The target is anti-CBASS protein 2 from Pseudomonas phage JBD67.

Target sequence: MDNQHRKIAGYRELTQDDIDLMNRVKAVGAELLALQAALAGRLSTDLEVKQAAAKASKLAPEHESSPECVELRRFLAAEPLRWAAIAKTDIQTGVMALVRAIAQPEGC

Starting minibinder sequence: GIEDLIEIIEEYLEALEEWPDDDLDELKREARELLREYRRRGRADKRRVKRLYWLAQDWYLFYVSYV

A model of the two together, with the target as the first chain:
């Protein structure tokens, strides 16, 4: 694969070793992002299941002492979907930083 | 100059068009707004142009640069 010598400011000639390392970094990052997406999807499903279970467990609308309601409150308080979303941004930022360390583009 | 950076931002956005990502979509929106303002007024805020250039370059390195 030829080096991508587009006339874009900040791009230098890359060695094949640089290119190989960039591709490895991006491949690992893609796998980690796939796991993040799978986790986020599982957590979304878990929320739906827990909401349904809590709703079905109530003898009256204000009844909130069932184990299912307790578990839903625990899940919501932990905010696992928020942490999964933070992880996506952090992984992307980390991959960008590694690629930038290899490519060493010129600043503006 | 600022004109060169804006041209590069346009090239990055074109290369990134195929990639769906919510955070990238926000960058695309901001950059297209900057480009429209620049075409209308013939100028743009230099700090905003530099910030969008760096962000677009980050996304270009993330999605587009490869072998």
């Amino acid at each position: 694969m030829d080096n991508q010598h587009r006339k874009i400011a900040g791009y230098r000639e890359l060695t094949q070793d640089d290119i190989d390392l960039m591709n490895r970094v991006k491949a690992v990052g893609a796998e980690l992002l796939a796991l993040q997406a799978a986790l986020a999807g599982r957590l979304s499903t878990d929320l739906e299941v827990k909401q349904a279970a809590a709703k079905a467990s109530k003898l009256a609308p204000e009844h909130e002492s069932s184990p299912e309601c307790v578990e839903l409150r625990r899940f919501l308080a932990a905010e696992p979907l928020r942490w999964a979303a933070i992880a996506k941004t952090d992984i992307q930022t980390g991959v960008m930083a590694l690629v930038r360390a290899i490519a060493q583009p010129e600043g503006c | 100059g600022i004109e060169d950076l804006i041209e590069i931002i346009e090239e990055y956005l074109e290369a990134l068009e195929e990639w769906p990502d919510d955070d990238l979509d926000e960058l695309k929106r901001e950059a297209r707004e900057l480009l429209r303002e620049y075409r209308r007024r013939g100028r743009a805020d230099k700090r905003r142009v530099k910030r969008l250039y760096w962000l677009a370059q980050d996304w270009y390195l993330f999605y587009v640069s490869y072998v």

All structures and binding effects are computational predictions, not experimental measurements.

## Mutant 1

Phe62Trp/Ser65Arg enlarges a ring in the binder's helix 3 and adds positive charge to its C-terminal loop. The starting design cannot be placed reliably on the target, so the original residues' contacts are unknown. Against that design, the mutant loses on predicted affinity. Its placement is also uncertain, leaving the loss unexplained.

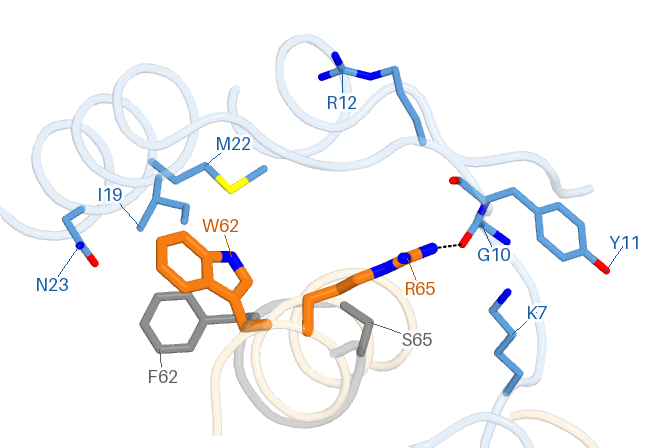
Phe62Trp/Ser65Arg, with the old binder overlaid on the new pose, old side chains gray, new ones orange, and target residues including Tyr11, Arg12 and Met22 blue. In every panel, a dashed line is a polar contact in that particular model; the description keeps to bonds found in a majority of the models.

## Mutant 2

Asp21Tyr/Tyr53Trp/Val64Thr/Ser65Tyr puts tyrosines in two loops, and a larger ring and a small polar residue in helix 3. Predicted affinity is reduced. No dependable binding mode emerges to show why.

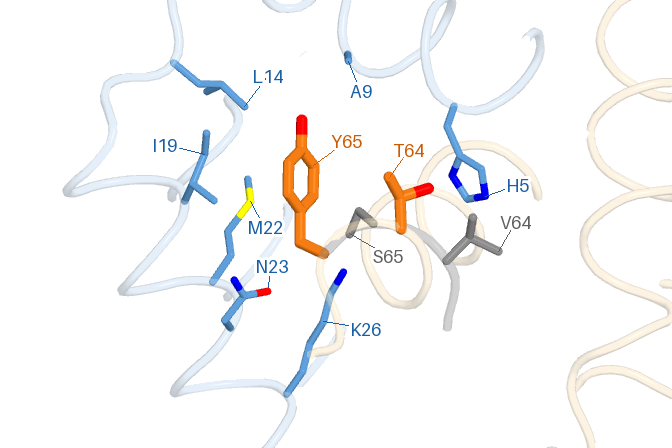
Val64Thr/Ser65Tyr with target residues including His5, Met22 and Lys26.

## Mutant 3

Lys50Met/Tyr53Thr/Trp54His/Phe62Leu removes a charge and much aromatic bulk from helix 3. The binder bearing these mutations is predicted to underperform the starting design, and its contacts remain undefined.

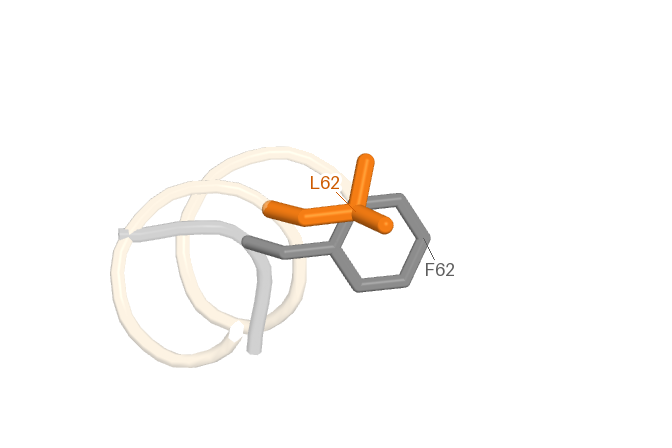
Phe62Leu, with the old binder overlaid on the new pose and no target residue near enough to draw.

## Mutant 4

Tyr12Trp/Trp54Glu enlarges a ring in helix 1 and replaces one in helix 3 with an acid. Against the starting design, this mutant roughly ties on computed affinity. It still has no clear docking position and is not kept.

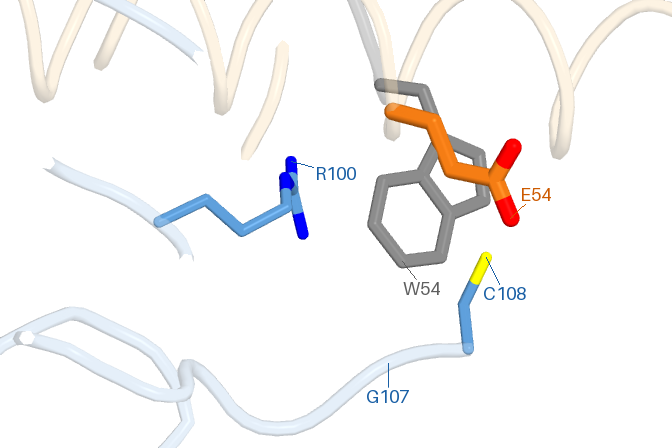
Trp54Glu with target Arg100, Gly107 and Cys108.

## Mutant 5

Tyr60Met/Val67Leu trades a helix 3 ring for a flexible side chain and lengthens the last residue. Modelled affinity falls, with no trustworthy contacts to account for it.

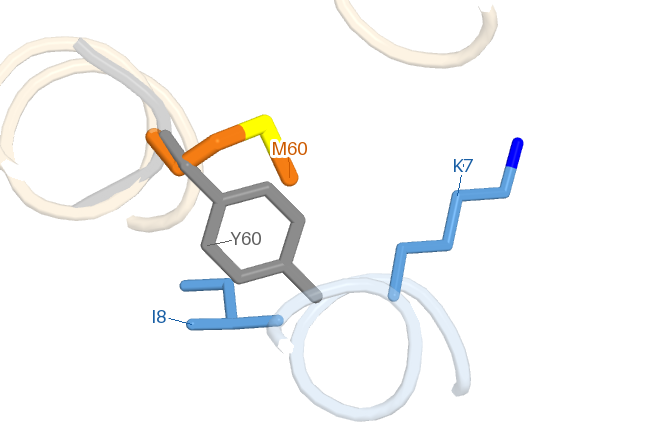
Tyr60Met with target Lys7 and Ile8, the old binder overlaid on the new pose.

## Mutant 6

Trp54Arg/Phe62Leu/Ser65Arg/Tyr66Lys makes helix 3 and the terminal loop less aromatic and more positive. This binder is predicted to perform much like the starting design. Its orientation is unresolved, and the mutations are dropped.

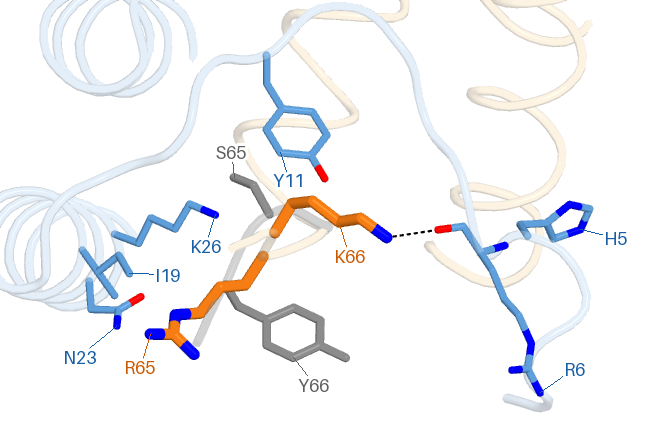
Ser65Arg/Tyr66Lys with target residues including Tyr11, Ile19 and Asn23, the old binder overlaid on the new pose.

## Mutant 7

Tyr12Trp/Lys50Arg/Gln57His/Trp59Tyr enlarges a helix 1 ring and exchanges basic, polar and aromatic residues in helix 3. The mutant loses to the starting design on predicted affinity. The modelled complex is too uncertain to suggest a cause.

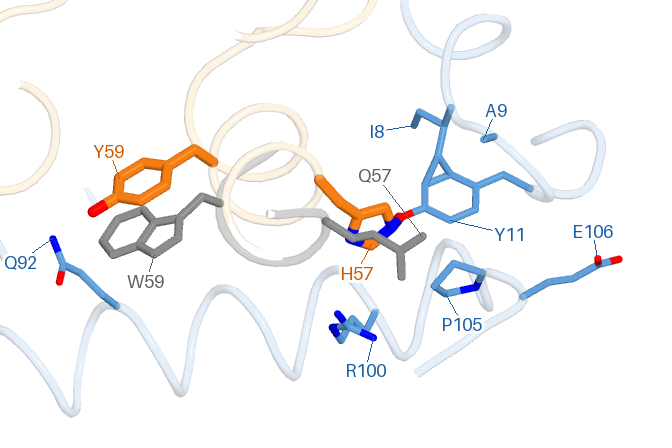
Gln57His/Trp59Tyr with target residues including Tyr11, Gln92 and Arg100.

## Mutant 8

Tyr53Met/Tyr60Trp/Leu61Phe/Val67Trp shifts aromatic bulk toward the end of helix 3 and the terminal loop. Computed affinity is reduced, and the added rings produce no well-defined interface.

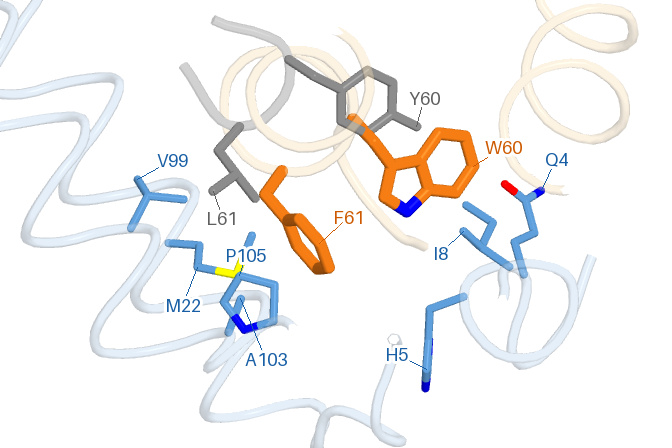
Tyr60Trp/Leu61Phe with target residues including Ile8, Val99 and Ala103.

## Mutant 9

Trp54Arg/Val67Arg replaces hydrophobic residues in helix 3 and at the C-terminus with arginines. The resulting binder is expected to perform about as well as the starting design. It too lacks a reliable placement and is set aside.

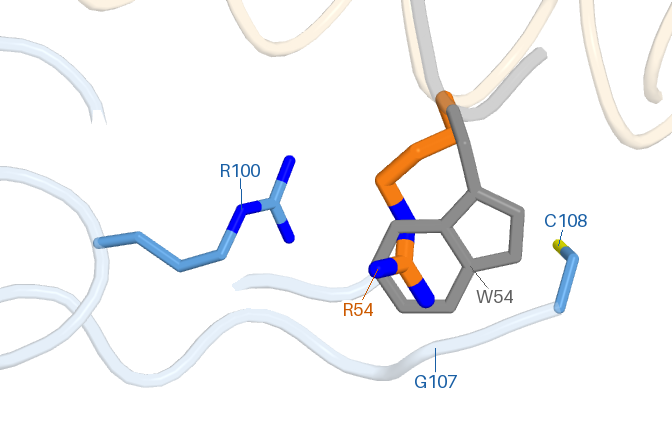
Trp54Arg with target Arg100, Gly107 and Cys108.

## Mutant 10

Asp58Tyr/Phe62Asn swaps an acid for a ring and, one turn along helix 3, a ring for an amide. Against the starting design, the mutant loses on modelled affinity. No contacts can be assigned to explain this.

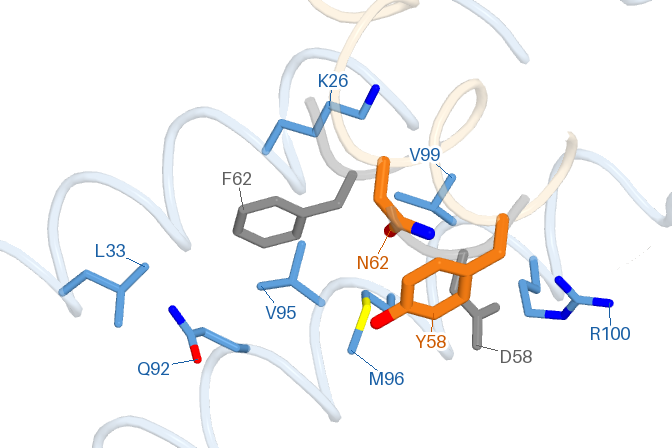
Asp58Tyr/Phe62Asn with target residues including Lys26, Met96 and Arg100.

## Mutant 11

Ile8Lys/Ser65Arg adds positive charges to helix 1 and the terminal loop, at positions with no assignable contacts. Predicted affinity improves, making this the best design so far.

The binder now adopts a defined position. Its Lys8 rests against target Ile8 and hydrogen-bonds to the backbone of target Ala9, while its Arg65 meets target Met1. These long side chains may help secure the target's N-terminal segment. Neither is tested alone, and Ser65Arg also occurs in mutants 1 and 6, so it does not ensure a gain.

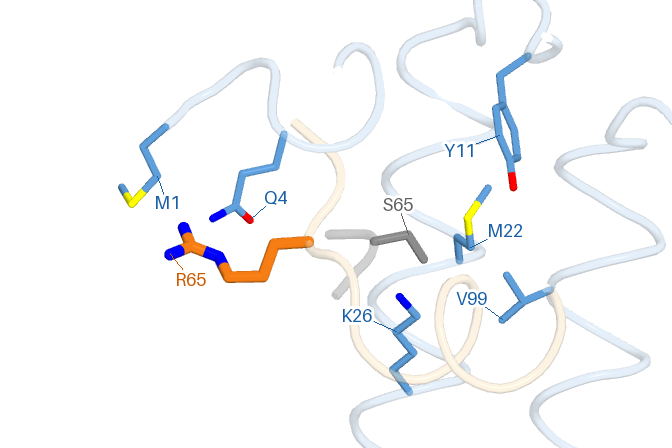
Ser65Arg with target residues including Met1, Gln4 and Tyr11.

## Mutant 12

Lys46Arg/Tyr53Phe alters helix 3. Binder Lys46 has no consistent partner, whereas Tyr53 lies against target Gly107 and Cys108 and hydrogen-bonds to the backbone of target Glu106. In the predictions, this binder probably underperforms mutant 11, which is retained.

Phe53 keeps the packing but loses the hydrogen bond, a possible cost of removing the hydroxyl in this background. Other shifts blur that reading: binder Lys8 leaves target Ile8 and Ala9 for a salt bridge with Glu106, and binder Tyr66 replaces Tyr12 in hydrogen-bonding to target Tyr11.

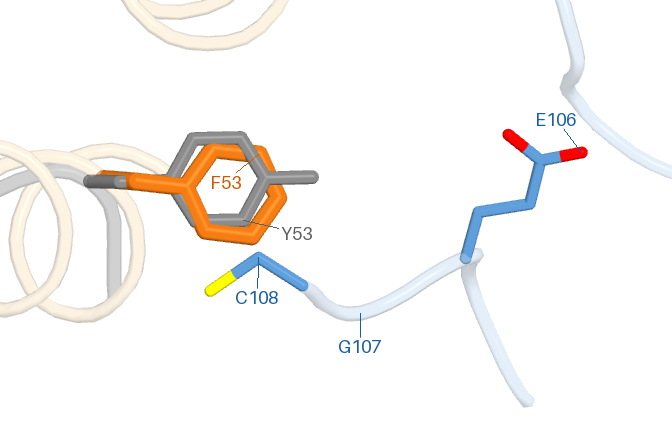
Tyr53Phe with target Glu106, Gly107 and Cys108.

## Mutant 13

Glu11Asp/Trp59Tyr/Val64Phe/Arg65Ile spans helix 1, helix 3 and the terminal loop. Binder Glu11 contacts target Ile8, Trp59 contacts target Gln92 and Met96, and Arg65 contacts target Met1. Binder Val64 meets target Gln4 and His5, and its backbone hydrogen-bonds to target Lys26. The mutant loses to the best design so far on predicted affinity.

Its placement becomes uncertain. Altered fit at several contact points may be responsible, but no single mutation can be blamed.

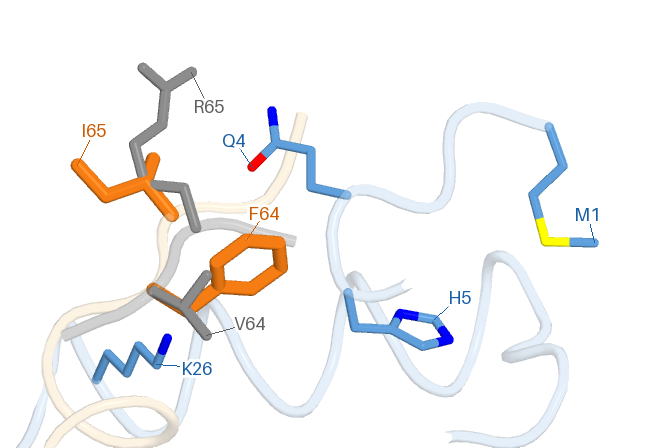
Val64Phe/Arg65Ile with target Met1, Gln4, His5 and Lys26.

## Mutant 14

Tyr12Ile/Tyr66Lys replaces two binder tyrosines. In helix 1, Tyr12 touches target Ile8 and Tyr11, hydrogen-bonding to the latter. In the terminal loop, Tyr66 sits among target His5, Leu14, Ile19 and Met22, and its backbone bonds to target Asn23. Predicted affinity is greatly reduced relative to mutant 11.

No reliable binding mode survives. A charged lysine plausibly suits the largely hydrophobic surroundings of Tyr66 poorly, although Tyr12Ile may contribute. Tyr66Lys accompanies a tie in mutant 6, perhaps because there is no defined interface to disrupt there.

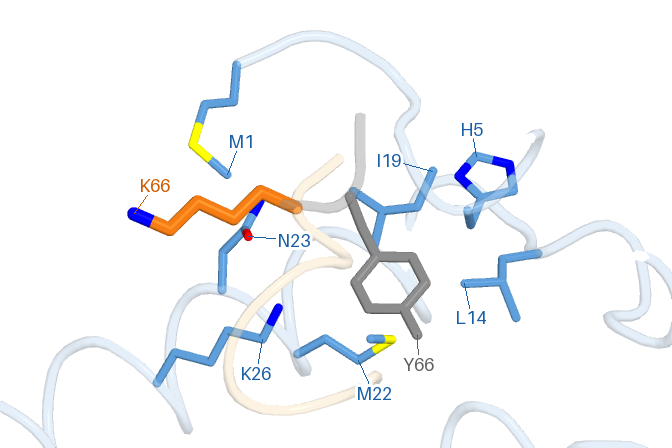
Tyr66Lys with target residues including Leu14, Ile19 and Met22.

## Mutant 15

Tyr12Leu/Val67Lys replaces the helix 1 tyrosine that contacts target Ile8 and Tyr11, and the terminal valine that contacts target Asp2. The binder bearing both is predicted to outperform mutant 11 and becomes the best design so far.

Leu12 stays against target Ile8, while Lys67 only grazes target Ile19 and Asn23. Binder Gln57 gains packing and a hydrogen bond with target Tyr11, and binder Tyr60 bonds to the backbone of target Ile8. Binder Lys8 releases target Ile8 and Ala9, and binder Asp23 loses its salt bridge to target Lys88. The smaller leucine may let helix 3 engage target Tyr11, though its effect is not isolated.

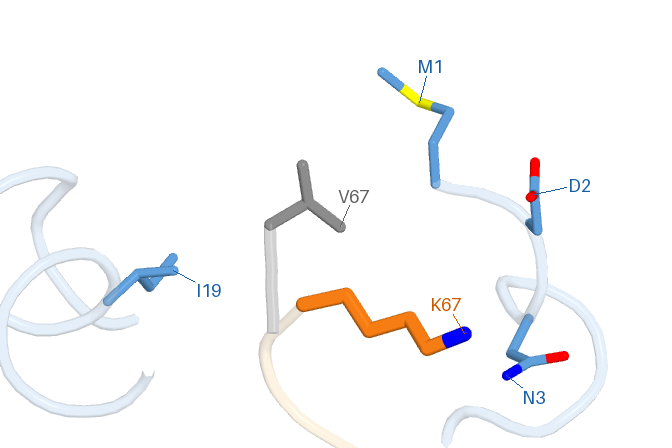
Val67Lys with target Met1, Asp2, Asn3 and Ile19.

## Mutant 16

Leu5Glu/Tyr53Phe/Phe62Trp/Lys67Gln alters helix 1, helix 3 and the C-terminus. Binder Leu5 and Tyr53 touch target Cys108, and Lys67 makes only glancing contact. Binder Phe62 lies against target Lys26, Val95 and Met96, its backbone hydrogen-bonding to Lys26. Against mutant 15, this mutant wins on predicted affinity and is carried forward.

Trp62 keeps those contacts and also reaches target Val99. Glu5 still meets target Cys108, Phe53 covers target Gly107 and Cys108, and Gln67 brushes target Lys26. Binder Asp23 regains its salt bridge and bonds to target Gln92, and Arg65 bonds to the backbone of target Tyr11, while binder Lys50 and Trp54 leave target Cys108.

The larger indole may fill the hydrophobic surface better, though mutant 1 suggests that any benefit depends on context. Tyr53Phe may cost less than in mutant 12 because the bond to target Glu106 is already absent. The gain belongs to the combination.

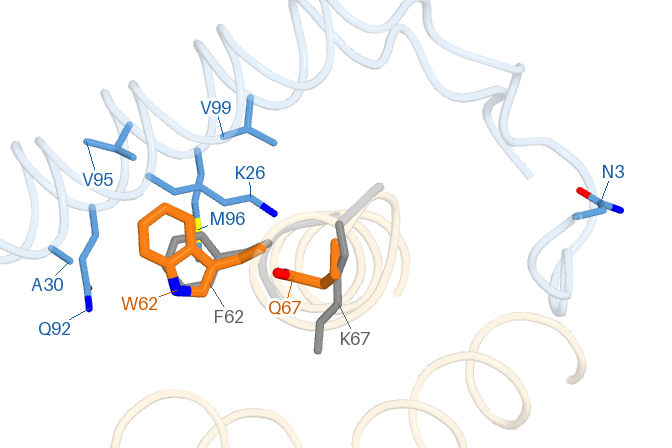
Phe62Trp/Lys67Gln with target residues including Lys26, Val95, Met96 and Val99.

## Mutant 17

Gln57Trp/Tyr66Leu changes helix 3 and the terminal loop. Binder Gln57 hydrogen-bonds to target Tyr11, Arg100 and the Glu106 backbone, and lies against Tyr11 and Pro105. Binder Tyr66 bonds to the backbone of target Arg12 and contacts target Leu14, Met22 and Ala103. Computed affinity drops sharply relative to mutant 16.

The binder can no longer be positioned reliably. Bulky tryptophan probably cannot reproduce the amide's hydrogen bonds, and leucine lacks tyrosine's ring and hydroxyl. Either mutation could dominate.

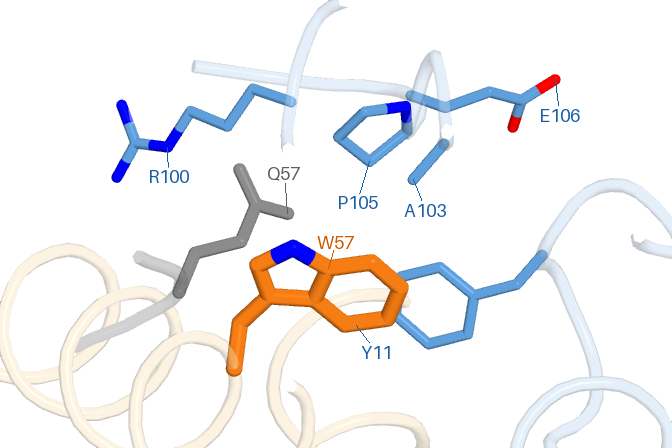
Gln57Trp with target residues including Tyr11, Arg100 and Glu106.

## Final design

Mutant 16 is the best overall, carrying Leu5Glu/Ile8Lys/Tyr12Leu/Tyr53Phe/Phe62Trp/Ser65Arg/Val67Gln. Its predicted binding is far better than the starting design's, and its interface is modelled with moderate confidence.

Final sequence: GIEDEIEKIEELLEALEEWPDDDLDELKREARELLREYRRRGRADKRRVKRLFWLAQDWYLWYVRYQ

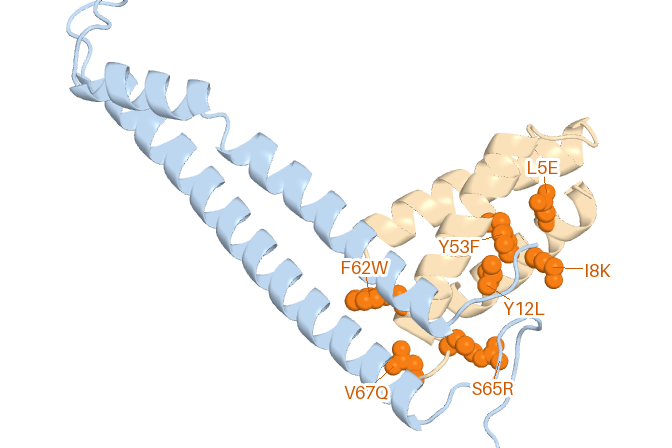
The final complex, with the target pale blue, the binder pale orange and side chains that differ from the start as orange spheres.

The predictions favor an interface carried by helix 3 and the terminal loop, although each preference is inferred from combined mutations. Binder position 57 suits an amide that links target Tyr11, Arg100 and Glu106. Position 62 suits a large aromatic against target Val95, Met96 and Val99. Position 66 suits tyrosine, which covers target Leu14, Met22 and Ala103 while bonding to the Arg12 backbone.

Around this core, the models favor hydrophobic contact from binder Leu12, Tyr60 and Leu61 around target Ile8 and Tyr11, with binder Arg65 bonding to that loop's backbone. Binder Phe53 covers the target's C-terminus, and Trp59 meets target Met96. Acids at binder positions 23 and 58 pair with target Lys88 and Arg100, respectively.

The predictions argue most strongly against combinations that replace binder Tyr66 with lysine or leucine, or put a bulky ring at position 57, once this interface has formed.